# Antibody Fv substitutions against an unannotated Actinomycetes protein

The target is an unannotated protein from an Actinomycetes bacterium, possibly just one domain of it.

Target sequence: MIAMSRTATAALRLLGTRIELGRRALGWSIEDTAARLGVNPRTVRAIEHGAQTVSAGAVFAYADLVGVRLFGLEGDDLARAQRAGEDILALLPERTPAPLRTVLDDEPGF

Starting Fv, with heavy (H:) and light (L:) chains each numbered sequentially: VH: EVQLVESGGGLVQPGGSLRLSCAASGFTISSSWMHWVRQAPGKGLEWVASIYAGGGTTYYADSVKGRFTISADTSKNTAYLQMNSLRAEDTAVYYCARSEQPYYLPMDYWGQGTLVTVSS VL: DIQMTQSPSSLSASVGDRVTITCRASQSISHFLAWYQQKPGKAPKLLIYSRGTLQSGVPSRFSGSRSGTDFTLTISSLQPEDFATYYCQQILNWPFTFGQGTKVEIK

Predicted starting complex, target first:
């Protein structure tokens, strides 16, 4: 288990809160949500509380299901951003040179 | 290839019982929602029951609650609908359908249906 | 329970026509809706769900849209194989109720 920075902790907690708000807006209980996602209720609660031990895949699947925007994007915009990121990587050397800080330095968070 | 094959339909008298089976292949039902949907002759679709096969959570339409029981046997990859206290209005083609996890639960694959006729 | 009201109950159209079928939910269901096609003697087939996502193998002439609680299935250019009955279904909360269906017939 890795040590969490204050920023990483806050990010997980914020994402969990947004996911819970999304679930409540849909009128879903924790138990019904767990059944719909195919996970047990402990996992649903853990995601909503920002636990670092849940897989990123489960977190993103739940976020998407309840309509939480990821990276400030949704739908086709998210897919377009993902493809653009791959295009940038395709232009770079396969070996890792000096840090690539300028590509992502000013990109906003979620 | 995903397939669902229903069986067990037939003619039964009012008050009788019947058990329908839905044999699944091409996927493992333990991670899926399984559903029964019926269609009376010349009528529209009516949802009957659902089960999350991995956890055993079940839901029923009010019209069948207390009379029908949905179940799953993951070792046989088969879902069941036990229908008791049958009535004439239960006459329908019964479809088995599935929803893939972790999706919005659209019924993405359906069986061919099995006819249940409840008649004196 | 959430009621789904489809309109029209039937329509007649010619090959090549643009066809629109509407489904209205009795309360908000967000984007939790699915559309099915059913031909006589066959099981229903999923066409579209959620935010207009086409099921694999469904032709691009089918599209779905939403305005509030009103959902629309559009067939941009009707083909001979599209003559069928179409159902909407809300998939937000149990019971997962269907609309009464719309029969699309040859004019």
């Amino acid at each position: 288990m890795i040590a969490m920075s204050r920023t990483a902790t806050a990010a997980l907690r914020l994402l969990g809160t947004r996911i819970e708000l999304g679930r409540r807006a849909l009128g879903w209980s924790i138990e019904d949500t767990a059944a719909r996602l195919g996970v047990n209720p402990r996992t649903v609660r853990a995601i909503e509380h920002g636990a670092q031990t849940v897989s990123a895949g489960a977190v993103f699947a739940y976020a998407d299901l309840v309509g939480v925007r990821l990276f400030g994007l949704e739908g086709d915009d998210l897919a377009r951003a993902q493809r653009a990121g791959e295009d940038i990587l395709a232009l770079l050397p396969e070996r890792t040179p000096a840090p690539l800080r300028t590509v992502l330095d000013d990109e906003p968070g979620f | 290839e995903v397939q669902l094959v229903e069986s067990g339909g037939g003619l039964v008298q009012p008050g009788g019982s019947l058990r329908l089976s839905c044999a699944a292949s091409g996927f493992t039902i333990s991670s899926s929602w399984m559903h029964w949907v019926r269609q009376a002759p010349g009528k529209g679709l009516e949802w009957v029951a659902s089960i999350y096969a991995g956890g055993g959570t079940t839901y029923y339409a009010d019209s069948v609650k207390g009379r029908f029981t949905i179940s799953a046997d993951t070792s046989k990859n088969t879902a069941y609908l036990q229908m008791n206290s049958l009535r004439a209005e239960d006459t329908a083609v019964y479809y088995c359908a599935r929803s893939e996890q972790p999706y919005y639960l659209p019924m993405d694959y359906w069986g061919q249906g099995t006819l249940v006729t409840v008649s004196s | 329970d959430i009621q789904m009201t489809q309109s029209p109950s039937s329509l007649s159209a010619s090959v090549g026509d643009r066809v629109t079928i509407t489904c209205r939910a009795s309360q908000s269901i967000s984007h939790f809706l699915a559309w099915y096609q059913q031909k006589p003697g066959k099981a229903p087939k999923l066409l579209i769900y959620s935010r207009g996502t086409l099921q694999s193998g469904v032709p691009s002439r089918f599209s779905g849209s939403r305005s509030g609680t009103d959902f629309t299935l559009t067939i941009s250019s009707l083909q001979p194989e599209d003559f069928a009955t179409y159902y909407c279904q809300q998939i937000l909360n149990w019971p997962f109720t269907f609309g009464q269906g719309t029969k699309v017939e040859i004019k």

All structures and binding effects here are computed predictions, not experimental measurements.

## Variant 1

Taken together, H:p.Tyr59Ser/L:p.Ser30Ile/L:p.Arg51Phe appears in the model to disfavor binding. No reliable pose emerges. Serine is probably too short for the hydrogen bond H:Tyr59 makes to target Asp32. The light chain also turns greasier where L:Ser30 grazes target Leu26 and L:Arg51 approaches target Asp64. Any of these could be responsible.

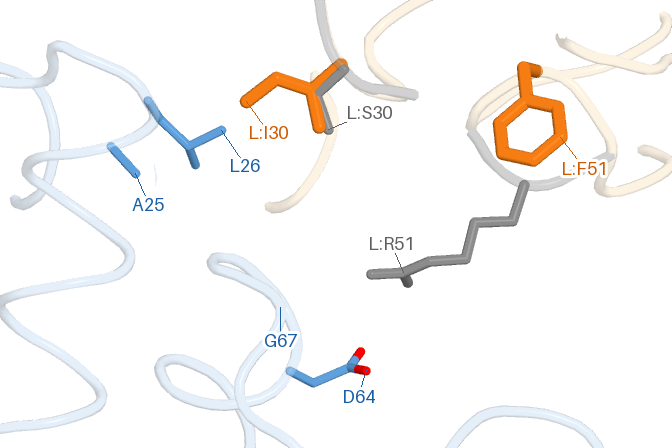
L:p.Ser30Ile/L:p.Arg51Phe overlaid on the earlier pose near target Leu26 and Asp64, with old side chains gray, new ones orange and target residues blue. Each close-up shows one of several predicted models, with close polar atoms joined by dashes; the text counts only contacts that most of the models share.

## Variant 2

Against the starting design, H:p.Tyr52Thr/H:p.Tyr59Trp/L:p.Phe96Trp is predicted to leave binding about the same. H:Thr52 gives up tyrosine's contact with target Gly38 and only brushes target Ala35. H:Trp59 loses the hydrogen bond to target Asp32, and L:Trp96, like phenylalanine, merely skims target Arg36. Those CDR-H2 contacts seem dispensable here, and the substitutions are dropped.

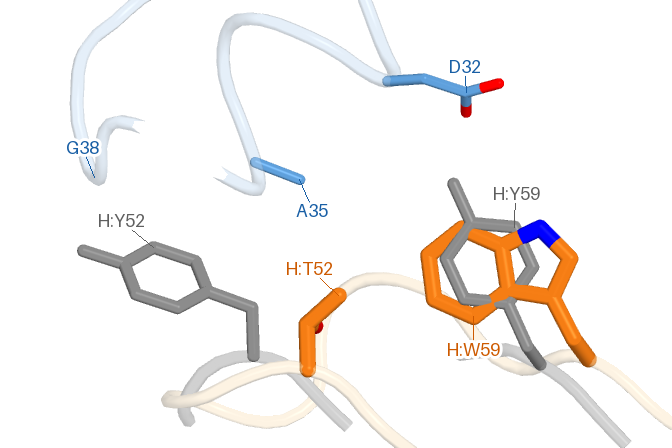
H:p.Tyr52Thr/H:p.Tyr59Trp with target Asp32, Ala35 and Gly38.

## Variant 3

For H:p.Thr57Ser/H:p.Tyr103Asp, the predicted binding moves in no clear direction. Without its methyl group, H:Ser57 loses touch with target Ala35. In CDR-H3, H:Asp103 stays as marginal to target Arg36 and Leu65 as tyrosine was, forming no salt bridge despite its charge. The hydrogen bond from the L:Ile91 backbone to target Arg36 also disappears. Neither substitution is kept.

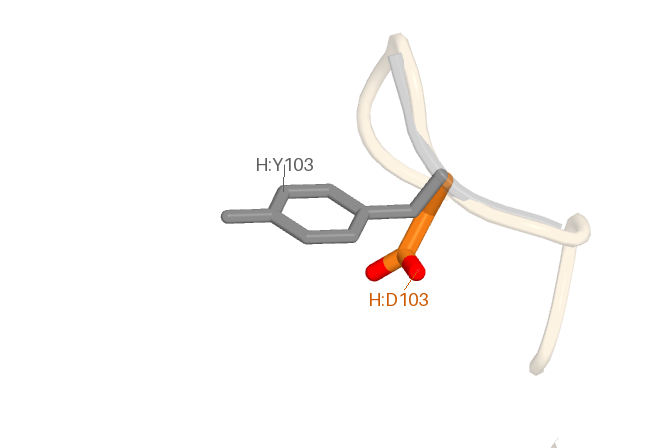
H:p.Tyr103Asp, with no target residue near enough to draw.

## Variant 4

Applied to the starting design, H:p.Tyr103Ser/L:p.Phe32Trp/L:p.Leu92Phe is predicted to disfavor binding. The model cannot place this variant with confidence. H:Tyr103 makes little contact, but L:Phe32 lies against a hydrophobic patch of target Leu26, Trp28 and Leu65. L:Leu92 shares that patch, its backbone hydrogen-bonding to target Trp28 and Arg36. Enlarging both light-chain residues may overcrowd the site.

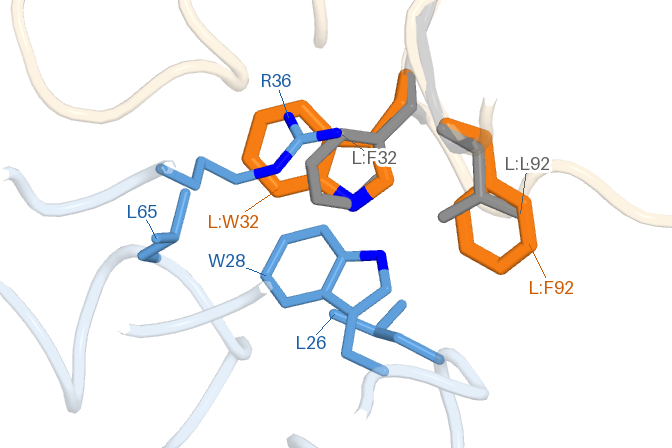
L:p.Phe32Trp/L:p.Leu92Phe overlaid on the earlier pose, with target Leu26, Trp28, Arg36 and Leu65.

## Variant 5

Checked in silico, H:p.Tyr52Trp/H:p.Tyr103Pro looks like a wash. H:Trp52 rests on target Ala35 instead of Gly38, and H:Pro103 settles against target Leu65. L:Asn93 gains a hydrogen bond to the target Leu26 backbone, while H:Tyr59 loses its bond to target Asp32. Gains and losses may cancel, and the starting design stands.

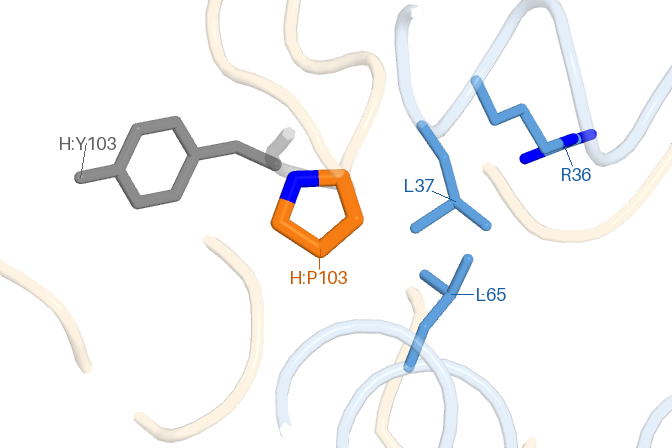
H:p.Tyr103Pro with target Arg36, Leu37 and Leu65.

## Variant 6

Our model suggests that H:p.Trp33Phe/H:p.Tyr103Arg/L:p.Leu92Val enhances recognition of the target. H:Arg103 engages where tyrosine hardly did: its backbone hydrogen-bonds to target Arg36, and it leans on target Leu65, plausibly through its long aliphatic stem. H:Phe33 still covers target Ala35, though without the indole NH it loses the bond to that residue's backbone. The smaller L:Val92 preserves leucine's packing and backbone bonds, while neighboring L:Asn93 switches its hydrogen bond from target Trp28 to the Leu26 backbone.

No substitution can be credited alone, and all three carry forward as the best design so far.

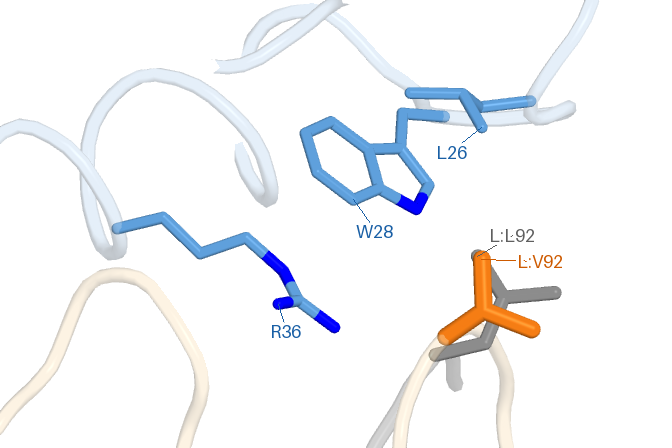
L:p.Leu92Val with target Leu26, Trp28 and Arg36.

## Variant 7

Taken as a set, H:p.Gly54Lys/H:p.Gln101Asp/L:p.Asn93Arg appears in the model to favor binding. Neither heavy-chain position holds a persistent contact before or after. L:Arg93 keeps the hydrogen bond to the target Leu26 backbone and adds packing against target Leu26 and Gly27. A target helix ends here, and the exposed carbonyls at a helix's C-terminus generally suit a positive hydrogen-bond donor. That makes arginine the likeliest contributor, although it is not tested alone. All three are kept.

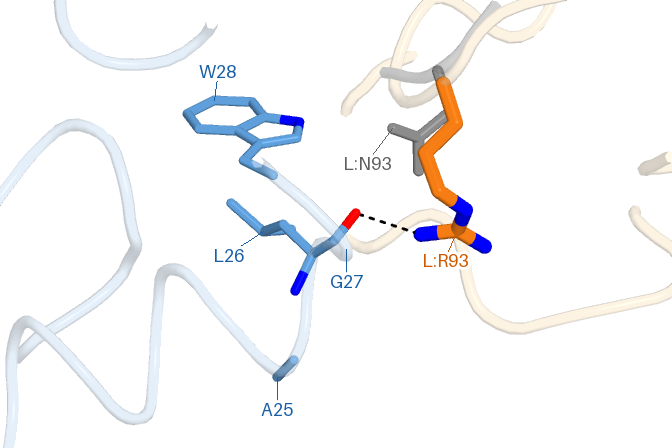
L:p.Asn93Arg with target Ala25, Leu26, Gly27 and Trp28.

## Variant 8

Against the best design so far, H:p.Tyr52His/H:p.Tyr104Phe/L:p.Ser30Asp is predicted to leave a much poorer binder. No dependable pose remains. H:Tyr52, now resting on target Ala35, becomes smaller and more polar. H:Tyr104, on target Leu65, loses only its hydroxyl, and L:Asp30 brings a charge near hydrophobic target Leu26. The old contacts do not explain so large a drop.

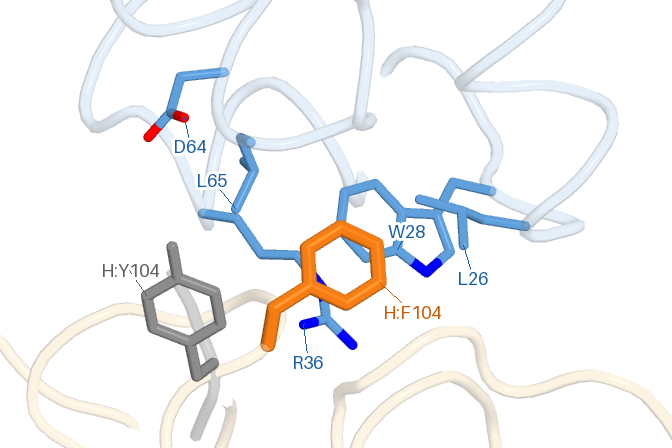
H:p.Tyr104Phe overlaid on the earlier pose, with target Trp28, Arg36, Asp64 and Leu65.

## Variant 9

With L:p.Arg51Ile/L:p.Arg93Glu, predicted binding heads sharply downward. The model finds no convincing placement. In the best design so far, L:Arg51 in CDR-L2 forms a salt bridge with target Asp64, which isoleucine cannot make. Glutamate cannot donate L:Arg93's hydrogen bond to the target Leu26 backbone, and may be repelled by the carbonyls there. Both losses are plausible causes.

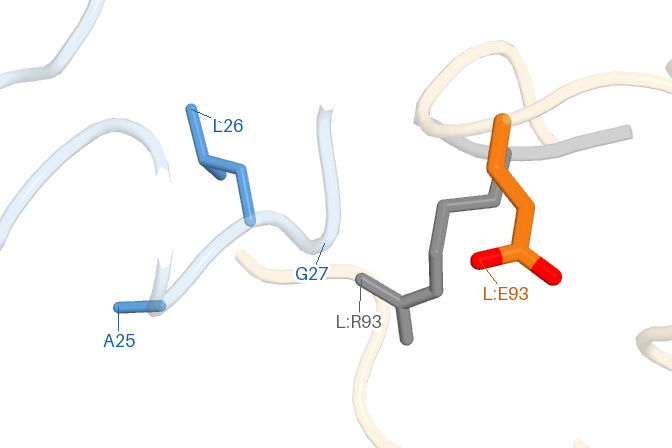
L:p.Arg93Glu with target Ala25, Leu26 and Gly27.

## Variant 10

Applied to the best design so far, H:p.Tyr104Asp/L:p.Arg93Lys is predicted to disfavor binding strongly. H:Asp104 abandons target Leu65 and only grazes target Arg36. L:Lys93 keeps the positive charge but loses arginine's hydrogen bond and packing at the helix end. L:Phe32 also leaves target Leu65, and the L:Arg51 bridge to target Asp64 breaks. This suggests the tyrosine ring helps seat its neighbors, though the lysine may contribute.

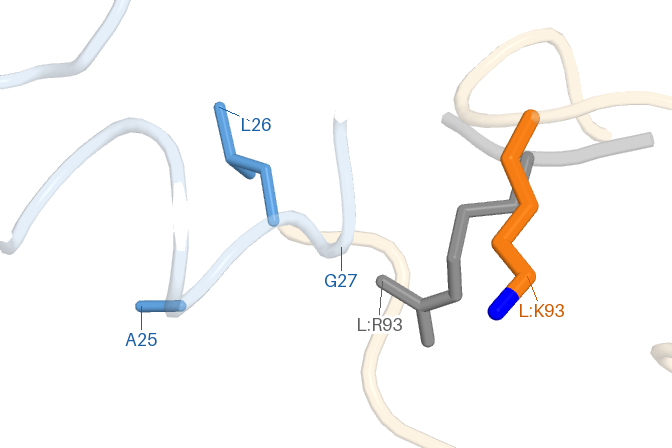
L:p.Arg93Lys with target Ala25, Leu26 and Gly27.

## Variant 11

Run in silico, H:p.Phe33Leu/H:p.Arg103Ile looks like a major downgrade. The pose becomes uncertain. H:Phe33 by now only skims target Ala35, whereas H:Arg103 contacts target Leu65 and bonds through its backbone to target Arg36. A β-branched isoleucine might distort that backbone, but losing the ring at H:33 could also unsettle the loops.

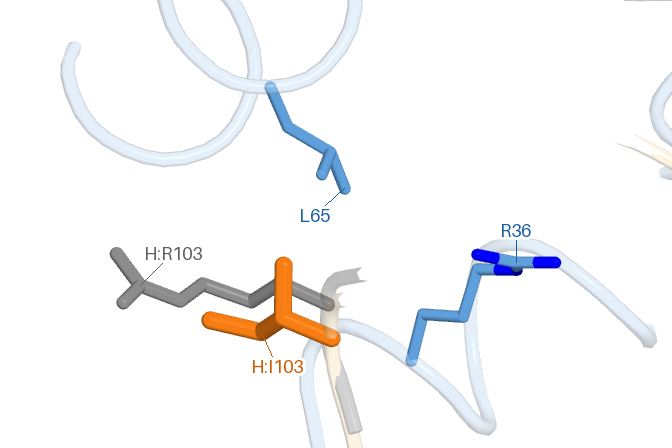
H:p.Arg103Ile with target Arg36 and Leu65.

## Variant 12

Our model suggests that L:p.Phe32Leu/L:p.Arg93Lys hinders recognition of the target. L:Leu32 still meets target Leu26 and Trp28 but no longer reaches Leu65. L:Lys93 again misses the backbone hydrogen bond, which suggests that the flat guanidinium group matters beyond its charge. A new salt bridge from L:Arg51 to target Glu74 does not make up the difference.

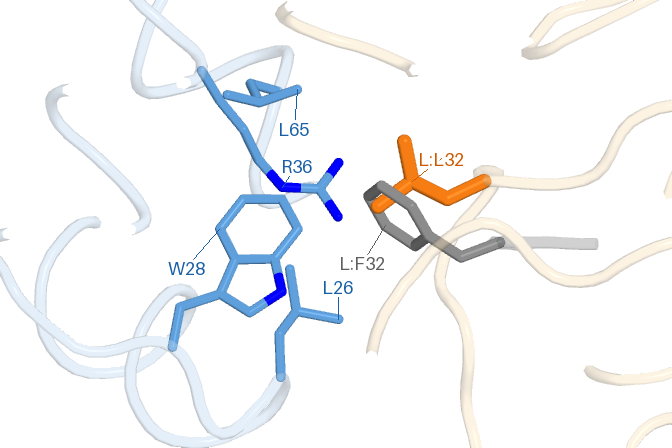
L:p.Phe32Leu with target Leu26, Trp28, Arg36 and Leu65.

## Variant 13

Taken together, H:p.Leu105Tyr/L:p.Arg93Trp/L:p.Phe96Gln appears in the model to disfavor binding heavily. There is no trustworthy pose to inspect. L:Trp93 puts a bulky neutral ring where arginine meets the target helix end. H:Leu105 and L:Phe96 touch target Arg36 only lightly, but such positions usually lie where the heavy and light domains meet, so changing them may reshape the binding surface.

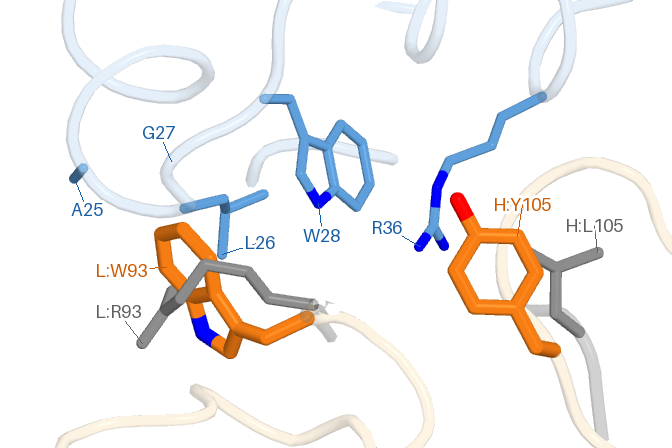
L:p.Arg93Trp/H:p.Leu105Tyr overlaid on the earlier pose, with target Leu26, Gly27, Trp28 and Arg36.

## Variant 14

Against the best design so far, H:p.Tyr104Asp/L:p.Phe32Ile/L:p.Arg93Tyr is predicted to leave a far weaker binder. The model cannot settle on a binding mode. Both rings that lie against target Leu65, H:Tyr104 and L:Phe32, are gone, along with the arginine at target Leu26. The result fits variants 10 and 12 without separating the contributions.

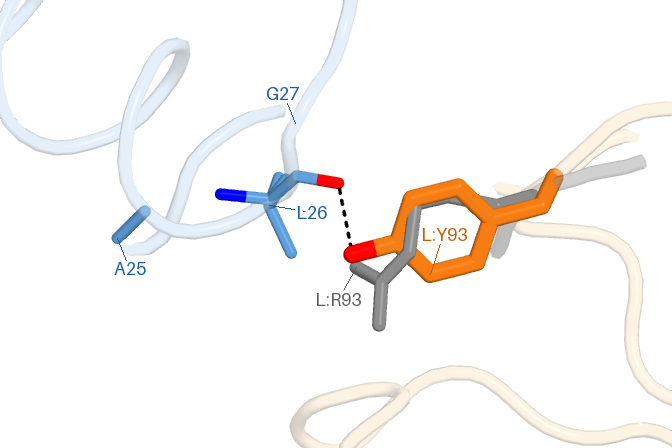
L:p.Arg93Tyr with target Ala25, Leu26 and Gly27.

## Variant 15

For H:p.Gly55Ser/H:p.Ser99Thr, the predicted direction of binding is upward. Neither position, in CDR-H2 and CDR-H3 respectively, has a lasting target contact before or after. However, H:Arg103 gains a main-chain-to-main-chain hydrogen bond with target Arg36. Both new residues are more conformationally restricted, so they may act indirectly by steadying the loops. Both carry forward.

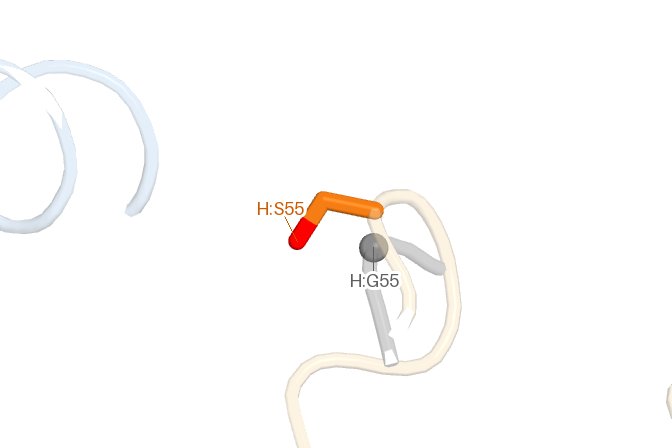
H:p.Gly55Ser, with no target residue within drawing distance.

## Variant 16

Applied to the best design so far, H:p.Arg103Asn/H:p.Tyr104Leu/L:p.Arg51Lys is predicted to disfavor binding markedly. H:Asn103 still contacts target Leu65 and hydrogen-bonds with target Arg36, but the bond between the two main chains is lost. H:Leu104 and L:Phe32 both come away from target Leu65, and L:Lys51 fails to keep the bridge to target Asp64. As in variant 10, removing the H:104 ring coincides with this whole region loosening.

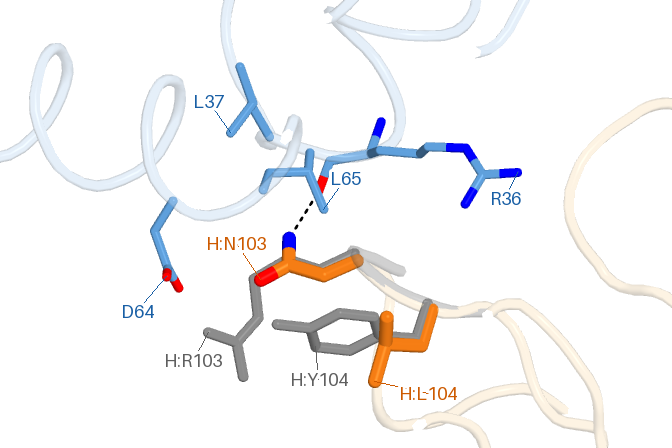
H:p.Arg103Asn/H:p.Tyr104Leu with target Arg36, Leu37, Asp64 and Leu65.

## Variant 17

Checked in silico, H:p.Arg103Ser/L:p.Ser30Asp looks like a downgrade. H:Ser103 hydrogen-bonds with target Arg36 but, unlike arginine, makes neither the main-chain pairing nor the contact with target Leu65. L:Asp30 grazes target Leu26 just as serine does. The visible losses are at H:103, although the aspartate, also present in variant 8, may carry its own cost.

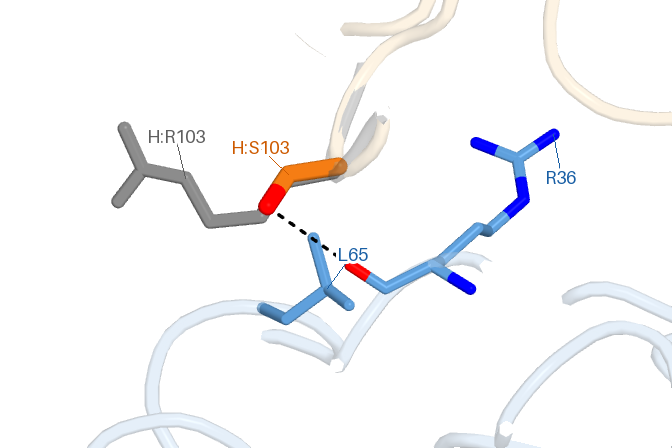
H:p.Arg103Ser with target Arg36 and Leu65.

## Variant 18

Our model suggests that L:p.His31Val/L:p.Ile91Leu improves recognition of the target. L:31 makes no sustained contact as either residue, and L:Leu91 keeps isoleucine's backbone hydrogen bond to target Arg36. The contacts do not explain the gain, though subtle repacking beside L:Phe32 and L:Val92 is possible. Both are kept.

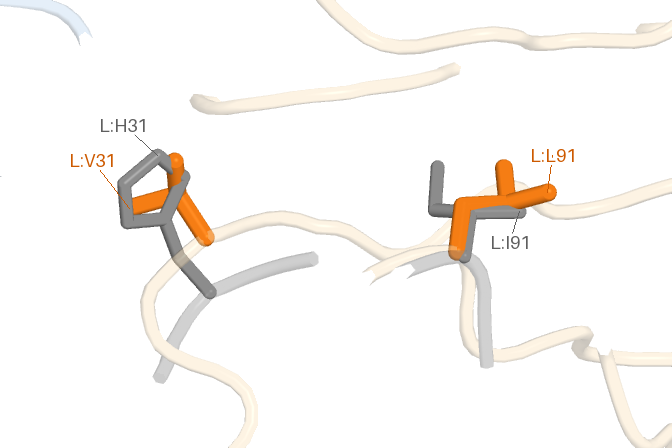
L:p.Ile91Leu/L:p.His31Val, with no target residue close enough to show.

## The best design

Variant 18 is the overall best, combining the substitutions of variants 6, 7, 15 and 18. It is predicted to bind far better than the starting Fv, with a confidently modelled interface.

Its sequence: VH: EVQLVESGGGLVQPGGSLRLSCAASGFTISSSFMHWVRQAPGKGLEWVASIYAKSGTTYYADSVKGRFTISADTSKNTAYLQMNSLRAEDTAVYYCARTEDPRYLPMDYWGQGTLVTVSS VL: DIQMTQSPSSLSASVGDRVTITCRASQSISVFLAWYQQKPGKAPKLLIYSRGTLQSGVPSRFSGSRSGTDFTLTISSLQPEDFATYYCQQLVRWPFTFGQGTKVEIK

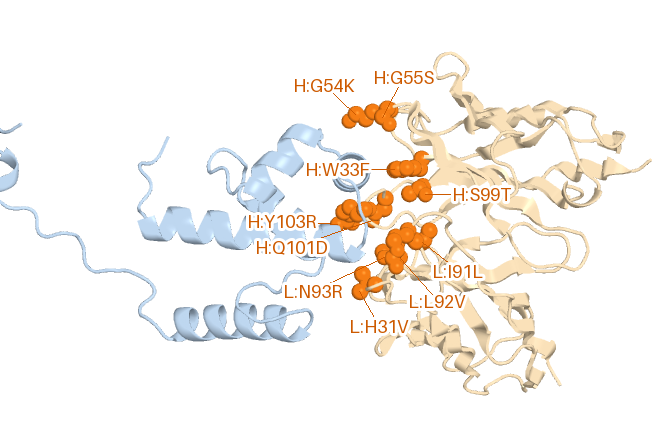
The whole final complex, with the target pale blue, the binder pale orange and side chains that differ from the start as orange spheres.

## What this target wants

Every variant combines substitutions, so the preferences at individual positions are inferences.

The predictions favor aromatic cover for the target's hydrophobic patch, with L:Phe32 across Leu26, Trp28 and Leu65, H:Tyr104 on Leu65, and a modest aliphatic residue, L:Val92, on Leu26. They favor arginines at its edges: L:Arg93 at the Leu26 backbone and L:Arg51 paired with target Asp64.

Target Arg36 is held by backbone hydrogen bonds from H:Arg103, L:Leu91 and L:Val92, with H:Pro102 and H:Leu105 alongside, so loop shape seems important there. Arginine is the favored residue at H:103, although its Leu65 contact does not persist in the final model. The contacts of H:Phe33 and H:Tyr52 with target Ala35, and of H:Tyr59 with target Asp32, complete the interface, and these positions tolerated some change early on.

The predictions argue against replacing those three arginines, even with lysine at L:51 or L:93. They also disfavor removing the rings at L:32 and H:104, enlarging L:32 and L:92 together, and placing acidic residues at L:30, L:93 or H:104. Modest changes just outside the contact surface, however, can improve predicted binding.